# An antibody Fv against a bacterial HxlR-type helix-turn-helix protein

The starting design was an antibody Fv seated on a mostly helical surface of its target, a bacterial HTH hxlR-type domain-containing protein. All structures were modelled and all binding effects predicted from them, rather than measured.

Target: MLNANCPSREILKRITSRWGVLVLIALSNETLRFSALRRKIGGVSEKMLAQTLQNLEEDGFIERIAYPVVPPHVEYKLTPLGKEAQEQVEGLALWLEENLHRIMEKRQQRAAS

Starting design: VH: EVQLVQSGAEVKKPGASVKVSCKASGYTFTDYFIHWVRQAPGQGLEWIGGIHPKTGKPVYRRKFQGRVTMTADTSTSTVYMELSSLRSEDTAVYYCARQFYFTPLNVWGQGTLVTVSS VL: DVQVTQSPSSLSASVGDRVTITCRSSQSVTYGDWGNGLSWYLHKPGKAPQLLIYEASDRASGVPDRFSGSGSGTDFTLTISSLQPEDFATYYCMQNLFGPLTFGQGTKVEIK

Predicted starting complex, target first:
């Protein structure tokens, strides 16, 4: 019997959220530090990005790499599991971008009726 | 540094076609959608369509459907926009601009003047 | 298509004046967690459009703090708190929440 608090529902929420989607996609081909990731995504607060990264790391989709150098420097990359998730999420985002006009056309037809 | 460099100005006769290029550098070409926007003399900015190089699948504004073709060449990091059956009202400066999924258009090409005169 | 309408179409102002430009969309461009799909651009002849404001209120990198944006839903405002000589240009709002991307008709700001 499935529990209403199933972890898969919370994980799904995280990876399909605005910032979860964008972080996964932004890291698809790059290892980036926090500031570079924030610049690539745009429009995300430091607090929201940090929370998103923490959640994705906790769920095993990204890896935080702390380099043992002075001054200290940290980067983020997808794990192999994260890459699998990113491919699914980006597929949906690309489909949406390619088909938004069809969706908007349907909305206009309903508004006109 | 991140750049979009467009091909030079074109003069065309009505009924001809024009193909404008937009060469990207300084970033991962396949990560970003490329939009095409134009401005006719005395007019505002008008979106034409765009293409994501990762899929090569364009999206066109309905007004231009059937007259515009957009393609991407990942080997040269270049996007092309071809507009056919040119009319005098197609005289405009044509811009390319890049976008990371749902974010603002913050990097633009320098523009390409296309003049259609009889 | 989502219509985006600017007011005024043009204005004249002196250096140091406060300038306000409004933008109205035919339907809300605020959508849940996806924020405000409304941006402001500056455009000068012979140059590419320059992003000023995104997400209705966030200044783009390198944009002076005299530029500010506000609003949500269907009504948005760009304010230039103290107009400078370099600020004469045409200003456009744009929505990018719904396809196709649509621009306002532009507001020409003339100094003096």
């Amino acid at each position: 019997m499935l529990n209403a608090n199933c972890p898969s529902r919370e994980i799904l929420k995280r990876i399909t959220s605005r910032w979860g989607v964008l972080v996964l996609i932004a890291l698809s081909n790059e290892t980036l530090r926090f500031s570079a990731l924030r610049r690539k995504i745009g429009g995300v607060s430091e607090k929201m990005l940090a929370q998103t990264l923490q959640n994705l790391e906790e769920d095993g989709f990204i890896e935080r790499i702390a380099y043992p150098v002075v001054p200290p420097h940290v980067e983020y990359k997808l794990t192999p599991l994260g890459k699998e998730a990113q491919e699914q999420v980006e597929g949906l985002a690309l489909w949406l971008e390619e088909n938004l006009h069809r969706i908007m056309e349907k909305r206009q037809q309903r508004a006109a009726s | 540094e991140v750049q979009l460099v467009q091909s030079g100005a074109e003069v065309k006769k009505p009924g001809a076609s024009v193909k404008v290029s937009c060469k990207a550098s300084g970033y991962t070409f396949t990560d970003y959608f490329i939009h095409w926007v134009r401005q006719a003399p005395g007019q505002g900015l008008e979106w034409i369509g765009g293409i994501h190089p990762k899929t090569g699948k364009p999206v066109y504004r309905r007004k231009f459907q059937g007259r515009v073709t957009m393609t991407a060449d990942t080997s040269t990091s270049t996007v092309y926009m071809e507009l056919s059956s040119l009319r005098s009202e197609d005289t405009a400066v044509y811009y390319c601009a890049r976008q990371f999924y749902f974010t603002p258009l913050n990097v633009w090409g320098q523009g390409t003047l296309v003049t259609v005169s009889s | 298509d989502v219509q985006v309408t600017q007011s005024p179409s043009s204005l004249s102002a002196s250096v140091g004046d406060r300038v306000t430009i409004t933008c109205r969309s035919s339907q809300s461009v605020t959508y849940g967690d996806w924020g405000n799909g409304l941006s402001w651009y500056l455009h000068k002849p012979g140059k590419a459009p320059q992003l000023l404001i995104y997400e209705a209120s966030d200044r783009a990198s390198g944009v002076p703090d005299r530029f500010s944006g506000s609003g949500s839903g269907t009504d948005f405002t760009l304010t230039i708190s103290s107009l400078q000589p370099e600020d004469f240009a045409t200003y456009y709002c744009m929505q990018n929440l719904f396809g196709p991307l649509t621009f306002g008709q532009g507001t020409k700001v003339e100094i003096k």

Binder residues carry HC (heavy chain) or LC (light chain), and unprefixed residues belong to the target. Numbering runs sequentially along each chain and follows no antibody scheme.

In CDR-H3, HC F100 and HC Y101 covered a largely hydrophobic patch that included I25, I41, A93 and L94, while CDR-H2 lay along E90, L94 and E98. CDR-L1 met R18, and CDR-L3 reached M104. Salt bridges joined HC D31 to K40, HC K54 to E90, HC R62 to E105 and LC E55 to R18. Each variant was made from the best design so far, called the template.

1. The first variant combined HC Y32D and HC Y101L. HC Y32 had rested against K40, while HC Y101 touched I25, A93, L94 and E97 and hydrogen-bonded to E90. Predicted binding was far down against the starting design, which remained the template. No reliable pose emerged, so the new contacts were unknown. Losing both rings probably removed important packing, though neither replacement could be blamed alone.

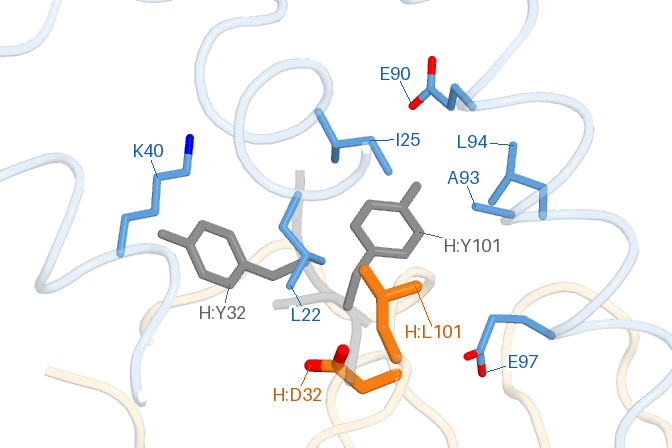
HC Y101L and HC Y32D near target I25, K40, E90 and L94, with old side chains gray, new ones orange and target residues blue. In every panel, a dashed line is a polar contact in that particular model; only those that persist from model to model count as bonds in the text.

2. HC T55S removed a methyl group from a CDR-H2 residue that touched L94 and hydrogen-bonded to E98. The variant's predicted affinity rose above the template's, and it became the new template. Serine kept those contacts, and HC F33 settled against L94 and E97. The smaller side chain may have let neighboring residues approach the helix while preserving the hydroxyl.

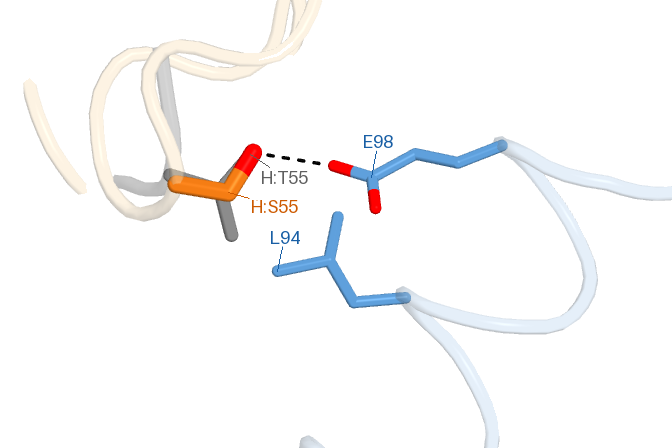
HC T55S beside target L94 and E98.

3. HC H52N replaced a CDR-H2 histidine that lay against L94. With it, the modelled complex seemed far more loosely bound, and histidine stayed. Asparagine only grazed L94, HC S55 lost its hold on L94 and E98, and HC K54 stopped packing against E90. New links from HC K57 to E98 and HC F102 to E97 did not compensate. The ring probably both covered L94 and positioned its loop.

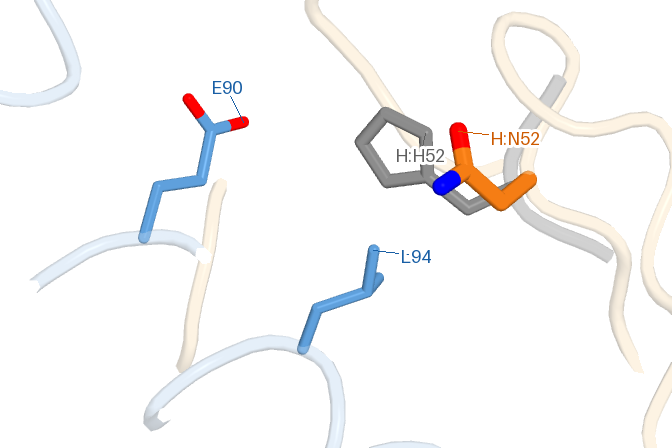
HC H52N with target E90 and L94.

4. HC K54R and HC Y101F altered residues that both engaged E90, the lysine through a salt bridge and the tyrosine through a hydrogen bond. Predicted binding trailed the template's by a wide margin, and neither was kept. Arginine preserved the salt bridge, though its packing shifted to L94. Phenylalanine retained the ring's packing but had no hydroxyl to offer E90. That loss was a plausible cause, but the arginine could also have contributed.

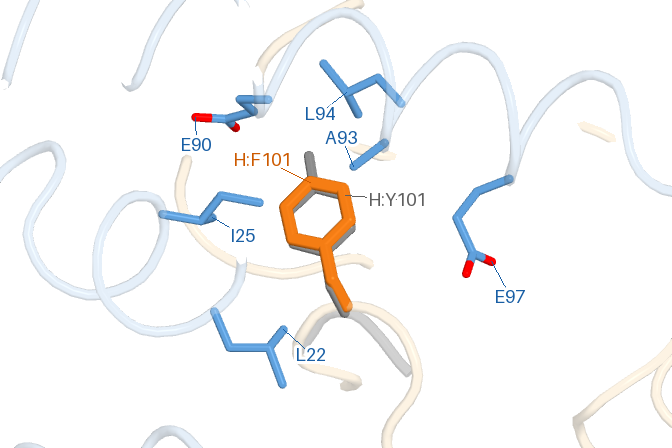
HC Y101F among target I25, E90, A93 and L94.

5. HC S55F put a large ring in place of the serine that touched L94 and hydrogen-bonded to E98. The change decreased predicted affinity, so serine remained. Phenylalanine lay against E90 and L94 but gave up the hydrogen bond, while HC H52 lost its packing on L94 and HC K54 its packing on E90. The ring seemed to take surface that its neighbors had already been using.

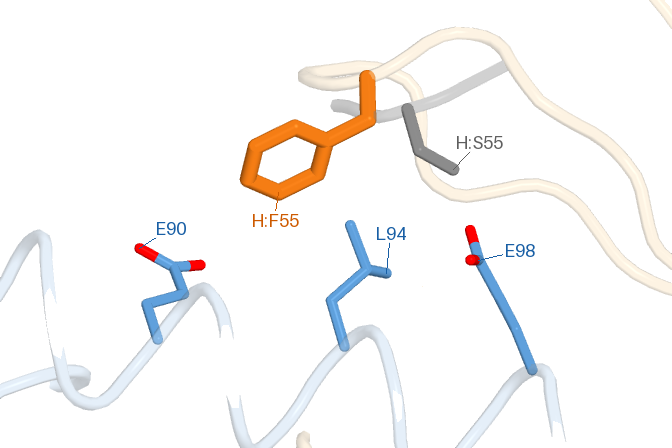
HC S55F near target E90, L94 and E98.

6. LC W34D replaced the CDR-L1 tryptophan that lay against R18 and V21 and shared a backbone hydrogen bond with R18. Engagement with the target was predicted to be impaired, and the template stood. Aspartate found no stable contact, and HC F33 and HC F102 lost packing on L94 and E97, respectively. An acid can pair with arginine, but this spot apparently favored a broad ring against the arginine and nearby valine.

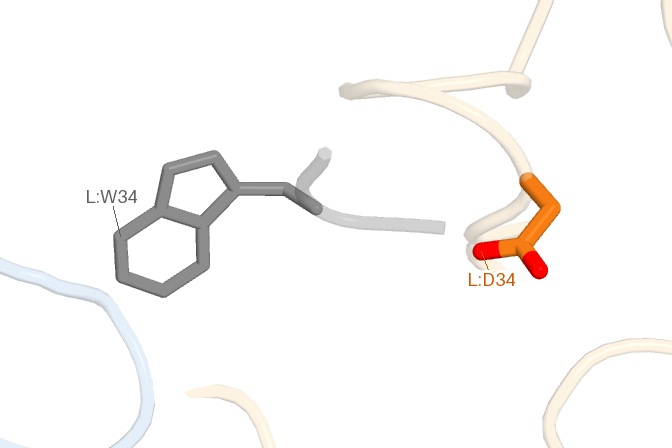
LC W34D, with the old binder laid onto the new pose and no target residue near enough to draw.

7. LC L97F and LC G99A enlarged CDR-L3 residues that had only brushed L100 and, for the glycine, M104. Predicted binding was up against the template, and both were carried forward. Phenylalanine still hardly reached L100, whereas alanine nestled against L100 and H101. A methyl group filling a small gap was a likely explanation, although this variant did not separate the replacements.

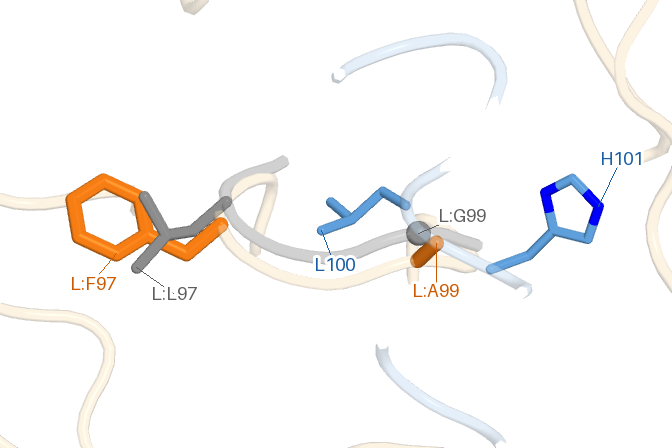
LC G99A and LC L97F with target L100 and H101.

8. This variant combined HC S55N, HC Y101F and LC F98M. The serine and tyrosine had touched L94 and hydrogen-bonded to E98 and E90, respectively, and LC F98 had rested on M104. Its predicted affinity sank far below the template's, and it was dropped. Asparagine still bonded to E98 and methionine still met M104, but HC F101 left E90 and L94 for L22 and E97. HC N55 and HC F33 also lacked contact with L94. A poorer fit around E90 and L94 probably contributed.

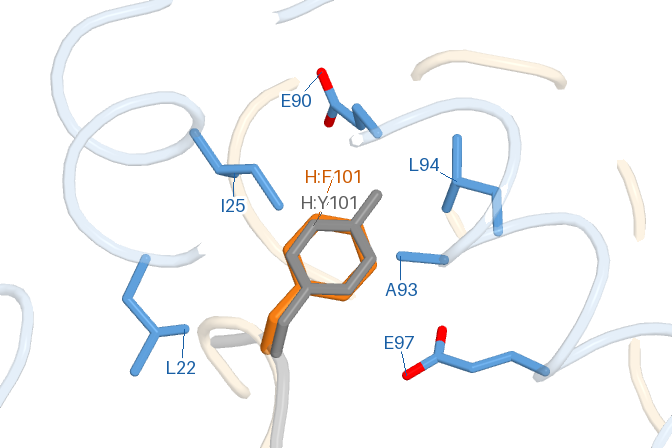
HC Y101F among target L22, I25, E90, A93, L94 and E97.

9. HC V59Y came with LC F97G and LC F98G. The CDR-H2 valine had touched E98 and H101, LC F97 had skimmed L100, and LC F98 had lain on M104. The modelled complex seemed more tightly bound, and all three entered the template. Tyrosine packed only against E98, and the glycines scarcely met the target. LC W34 gained packing on S17 and V21 while losing its backbone hydrogen bond to R18. The contacts at the replaced positions did not explain the gain; a trimmer CDR-L3 may have let the light chain settle differently.

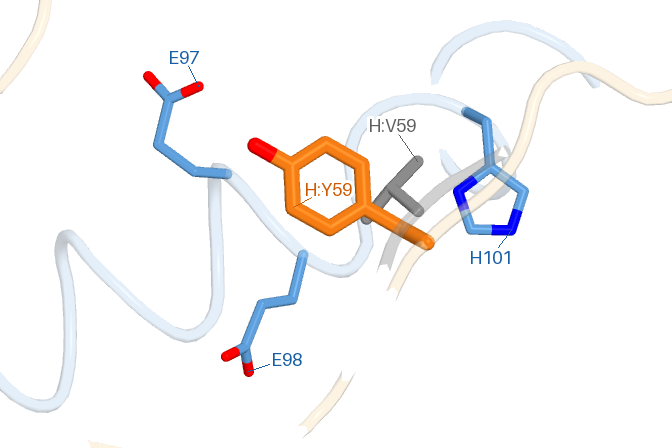
HC V59Y near target E97, E98 and H101.

10. HC K54R and LC W34Q replaced the lysine paired with E90 and the tryptophan covering S17, R18 and V21. Computed binding fell far behind that of the template, which was retained. Arginine kept the packing and salt bridge at E90. Glutamine made only a backbone hydrogen bond to R18, and LC D33 lost its own. The missing tryptophan surface was the likelier cause, in line with variant 6, though a cost from arginine could not be excluded.

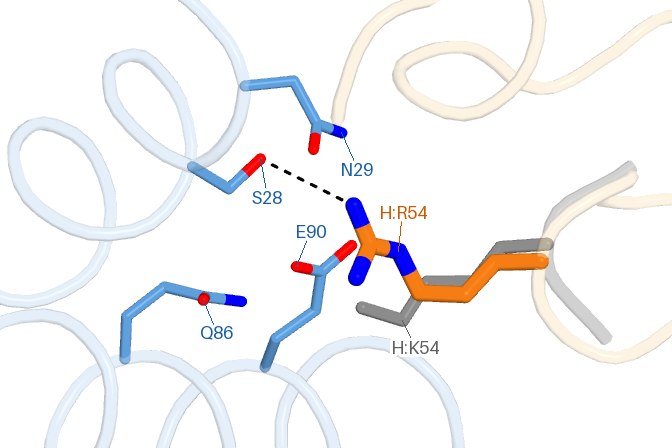
HC K54R with target S28, N29, Q86 and E90.

11. HC S55K and HC Y59R placed positive charges where serine had hydrogen-bonded to E98 and tyrosine had leaned on it. Together they decreased predicted affinity and were not kept. Lysine found no lasting partner, while arginine touched E98 and H101 and bonded to the backbone of E97. The salt bridge from HC R62 to E105 disappeared, as did LC A99's packing on L100. Neither new charge formed a salt bridge, suggesting that an acidic neighborhood was not enough without suitable geometry.

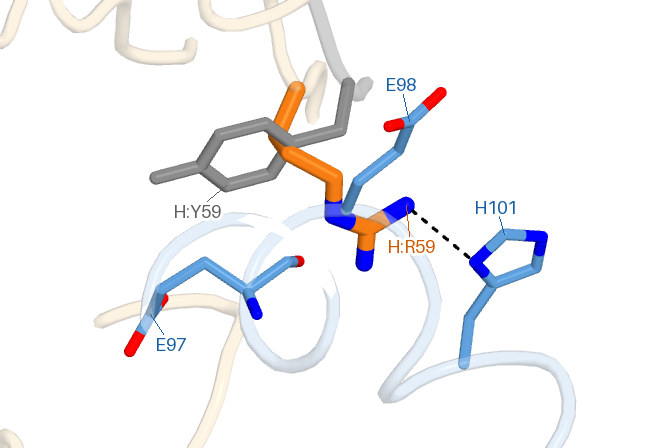
HC Y59R beside target E97, E98 and H101.

12. HC T28Y enlarged a CDR-H1 residue at the fringe of N29 and E30, and HC F100V shrank the residue covering I25, A26, K40 and I41. Engagement was predicted to be severely impaired, leaving the template unchanged. The variant could not be placed on the target with confidence. Valine was probably too short to span the hydrophobic patch, but the added tyrosine might also have interfered.

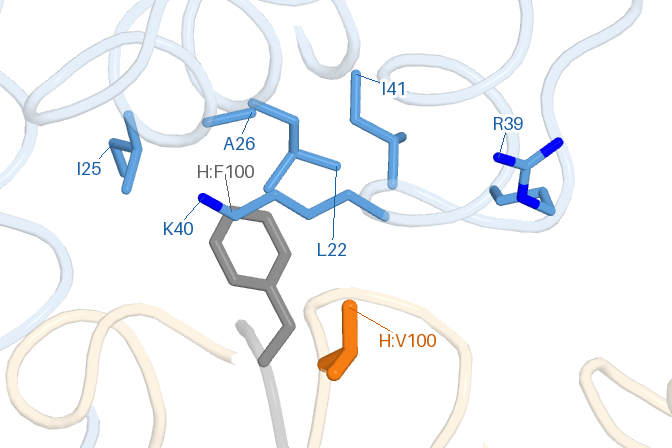
HC F100V, with the variant laid onto the earlier design's pose, near target I25, A26, K40 and I41.

13. HC D31E, HC F102Y and LC D33N came together. HC D31 had hydrogen-bonded to N29 and paired with K40, HC F102 had touched L22, and LC D33 had shared a backbone hydrogen bond with R18. Predicted binding was sharply down, and the template stayed. Those contacts survived, with added packing on N29 and E97, and the glutamate remained near the like-charged E30. However, HC F100 lost I41 and LC W34 lost V21. Even conservative replacements may have nudged the aromatic anchors out of place, though the contacts hardly explained so large a drop.

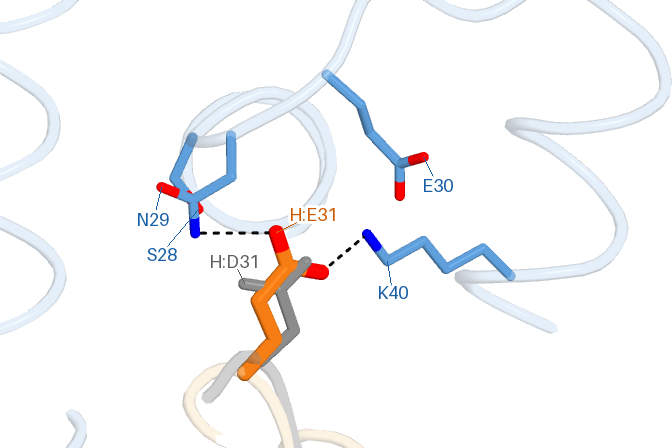
HC D31E with target S28, N29, E30 and K40.

14. HC T30K, HC S55F and HC K57W enlarged residues that had, respectively, grazed N29, hydrogen-bonded to E98 and rested against E98. The variant's expected affinity sank far below the template's, and it was set aside. The new lysine met N29, phenylalanine met E90 and L94, and tryptophan lay on E98. The serine's hydrogen bond was gone, HC Y59 lost E98 and LC A99 lost L100. As in variant 5, bulk in CDR-H2 seemed to displace existing contacts.

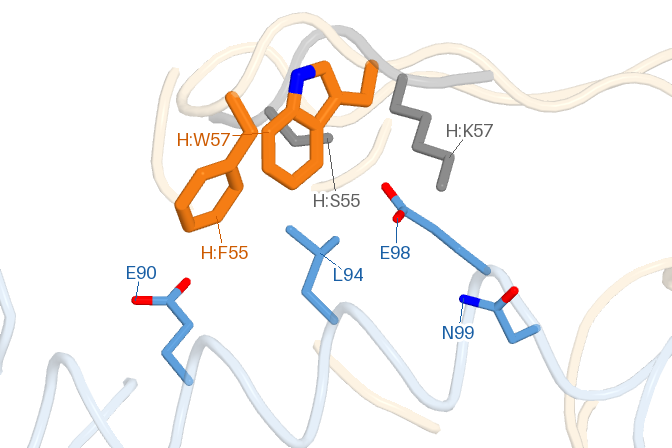
HC S55F and HC K57W near target E90, L94, E98 and N99.

15. LC D33G and LC A99G removed the side chains of the aspartate bonded to R18 and the alanine touching L100 and H101. The modelled complex seemed about as tightly bound, and the template was kept. LC G33 preserved the backbone hydrogen bond, which evidently needed no side chain there. LC G99 only brushed L100, while HC K54 and HC S55 gained packing on L94. Gains may have offset losses, or the alanine may have mattered little in this template.

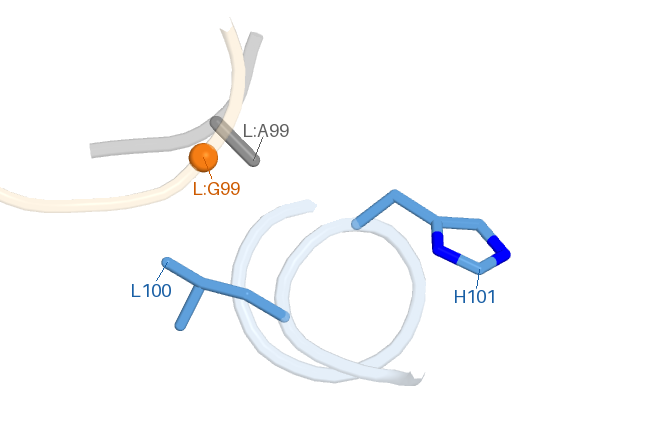
LC A99G beside target L100 and H101.

16. LC D33Y, LC W34Y and LC G98V replaced the aspartate bonded to R18, the tryptophan covering S17, R18 and V21, and a glycine just reaching L100 and M104. Predicted binding trailed the template's by a long way, and none was kept. LC Y33 packed against R18 and LC V98 against L100 and M104, but LC Y34 made only a backbone hydrogen bond to R18. HC F102 also lost L22, and LC A99 lost L100. Tyrosine apparently could not stand in for tryptophan here, though the other replacements may have shared the blame.

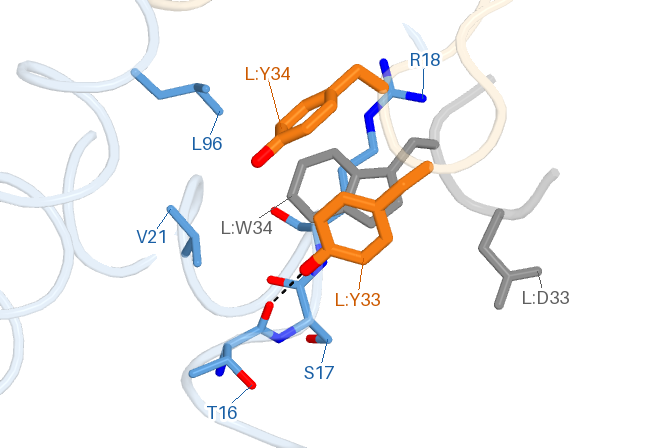
LC W34Y and LC D33Y near target S17, R18 and V21.

The best design overall was variant 9, which differed from the start by HC T55S, HC V59Y, LC L97G, LC F98G and LC G99A. It was predicted to bind far better than the starting design, and its interface was modelled with confidence.

Final design: VH: EVQLVQSGAEVKKPGASVKVSCKASGYTFTDYFIHWVRQAPGQGLEWIGGIHPKSGKPYYRRKFQGRVTMTADTSTSTVYMELSSLRSEDTAVYYCARQFYFTPLNVWGQGTLVTVSS VL: DVQVTQSPSSLSASVGDRVTITCRSSQSVTYGDWGNGLSWYLHKPGKAPQLLIYEASDRASGVPDRFSGSGSGTDFTLTISSLQPEDFATYYCMQNGGAPLTFGQGTKVEIK

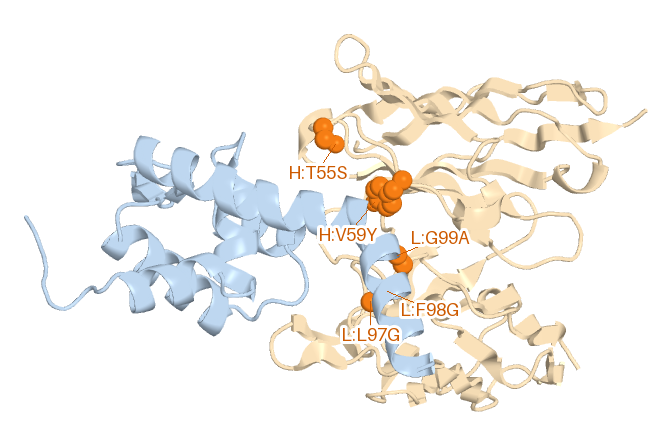
The whole final complex, with the target pale blue, the binder pale orange and side chains that differ from the start as orange spheres.

The predictions favored a binder anchored by aromatic side chains: HC F100 over I25 and I41, HC Y101 against I25 and L94 with its hydroxyl available to E90, HC H52 on L94, and LC W34 across S17, R18 and V21. Single replacements supported the roles of HC H52 and LC W34, whereas the evidence for the CDR-H3 rings came from combined ones. Around these anchors, the best design retained complementary charges facing R18, K40, E90 and E105.

Elsewhere, the predictions favored small side chains, most clearly serine at HC 55, hydrogen-bonded to E98. A compact CDR-L3 beside L100 and H101 also did well, although its glycines arrived together with HC Y59. They argued against shrinking the aromatic anchors, crowding CDR-H2, or adding charge merely because an opposite charge lay nearby. New contacts often came at the expense of existing ones, so a replacement was best judged by its effect on the whole interface.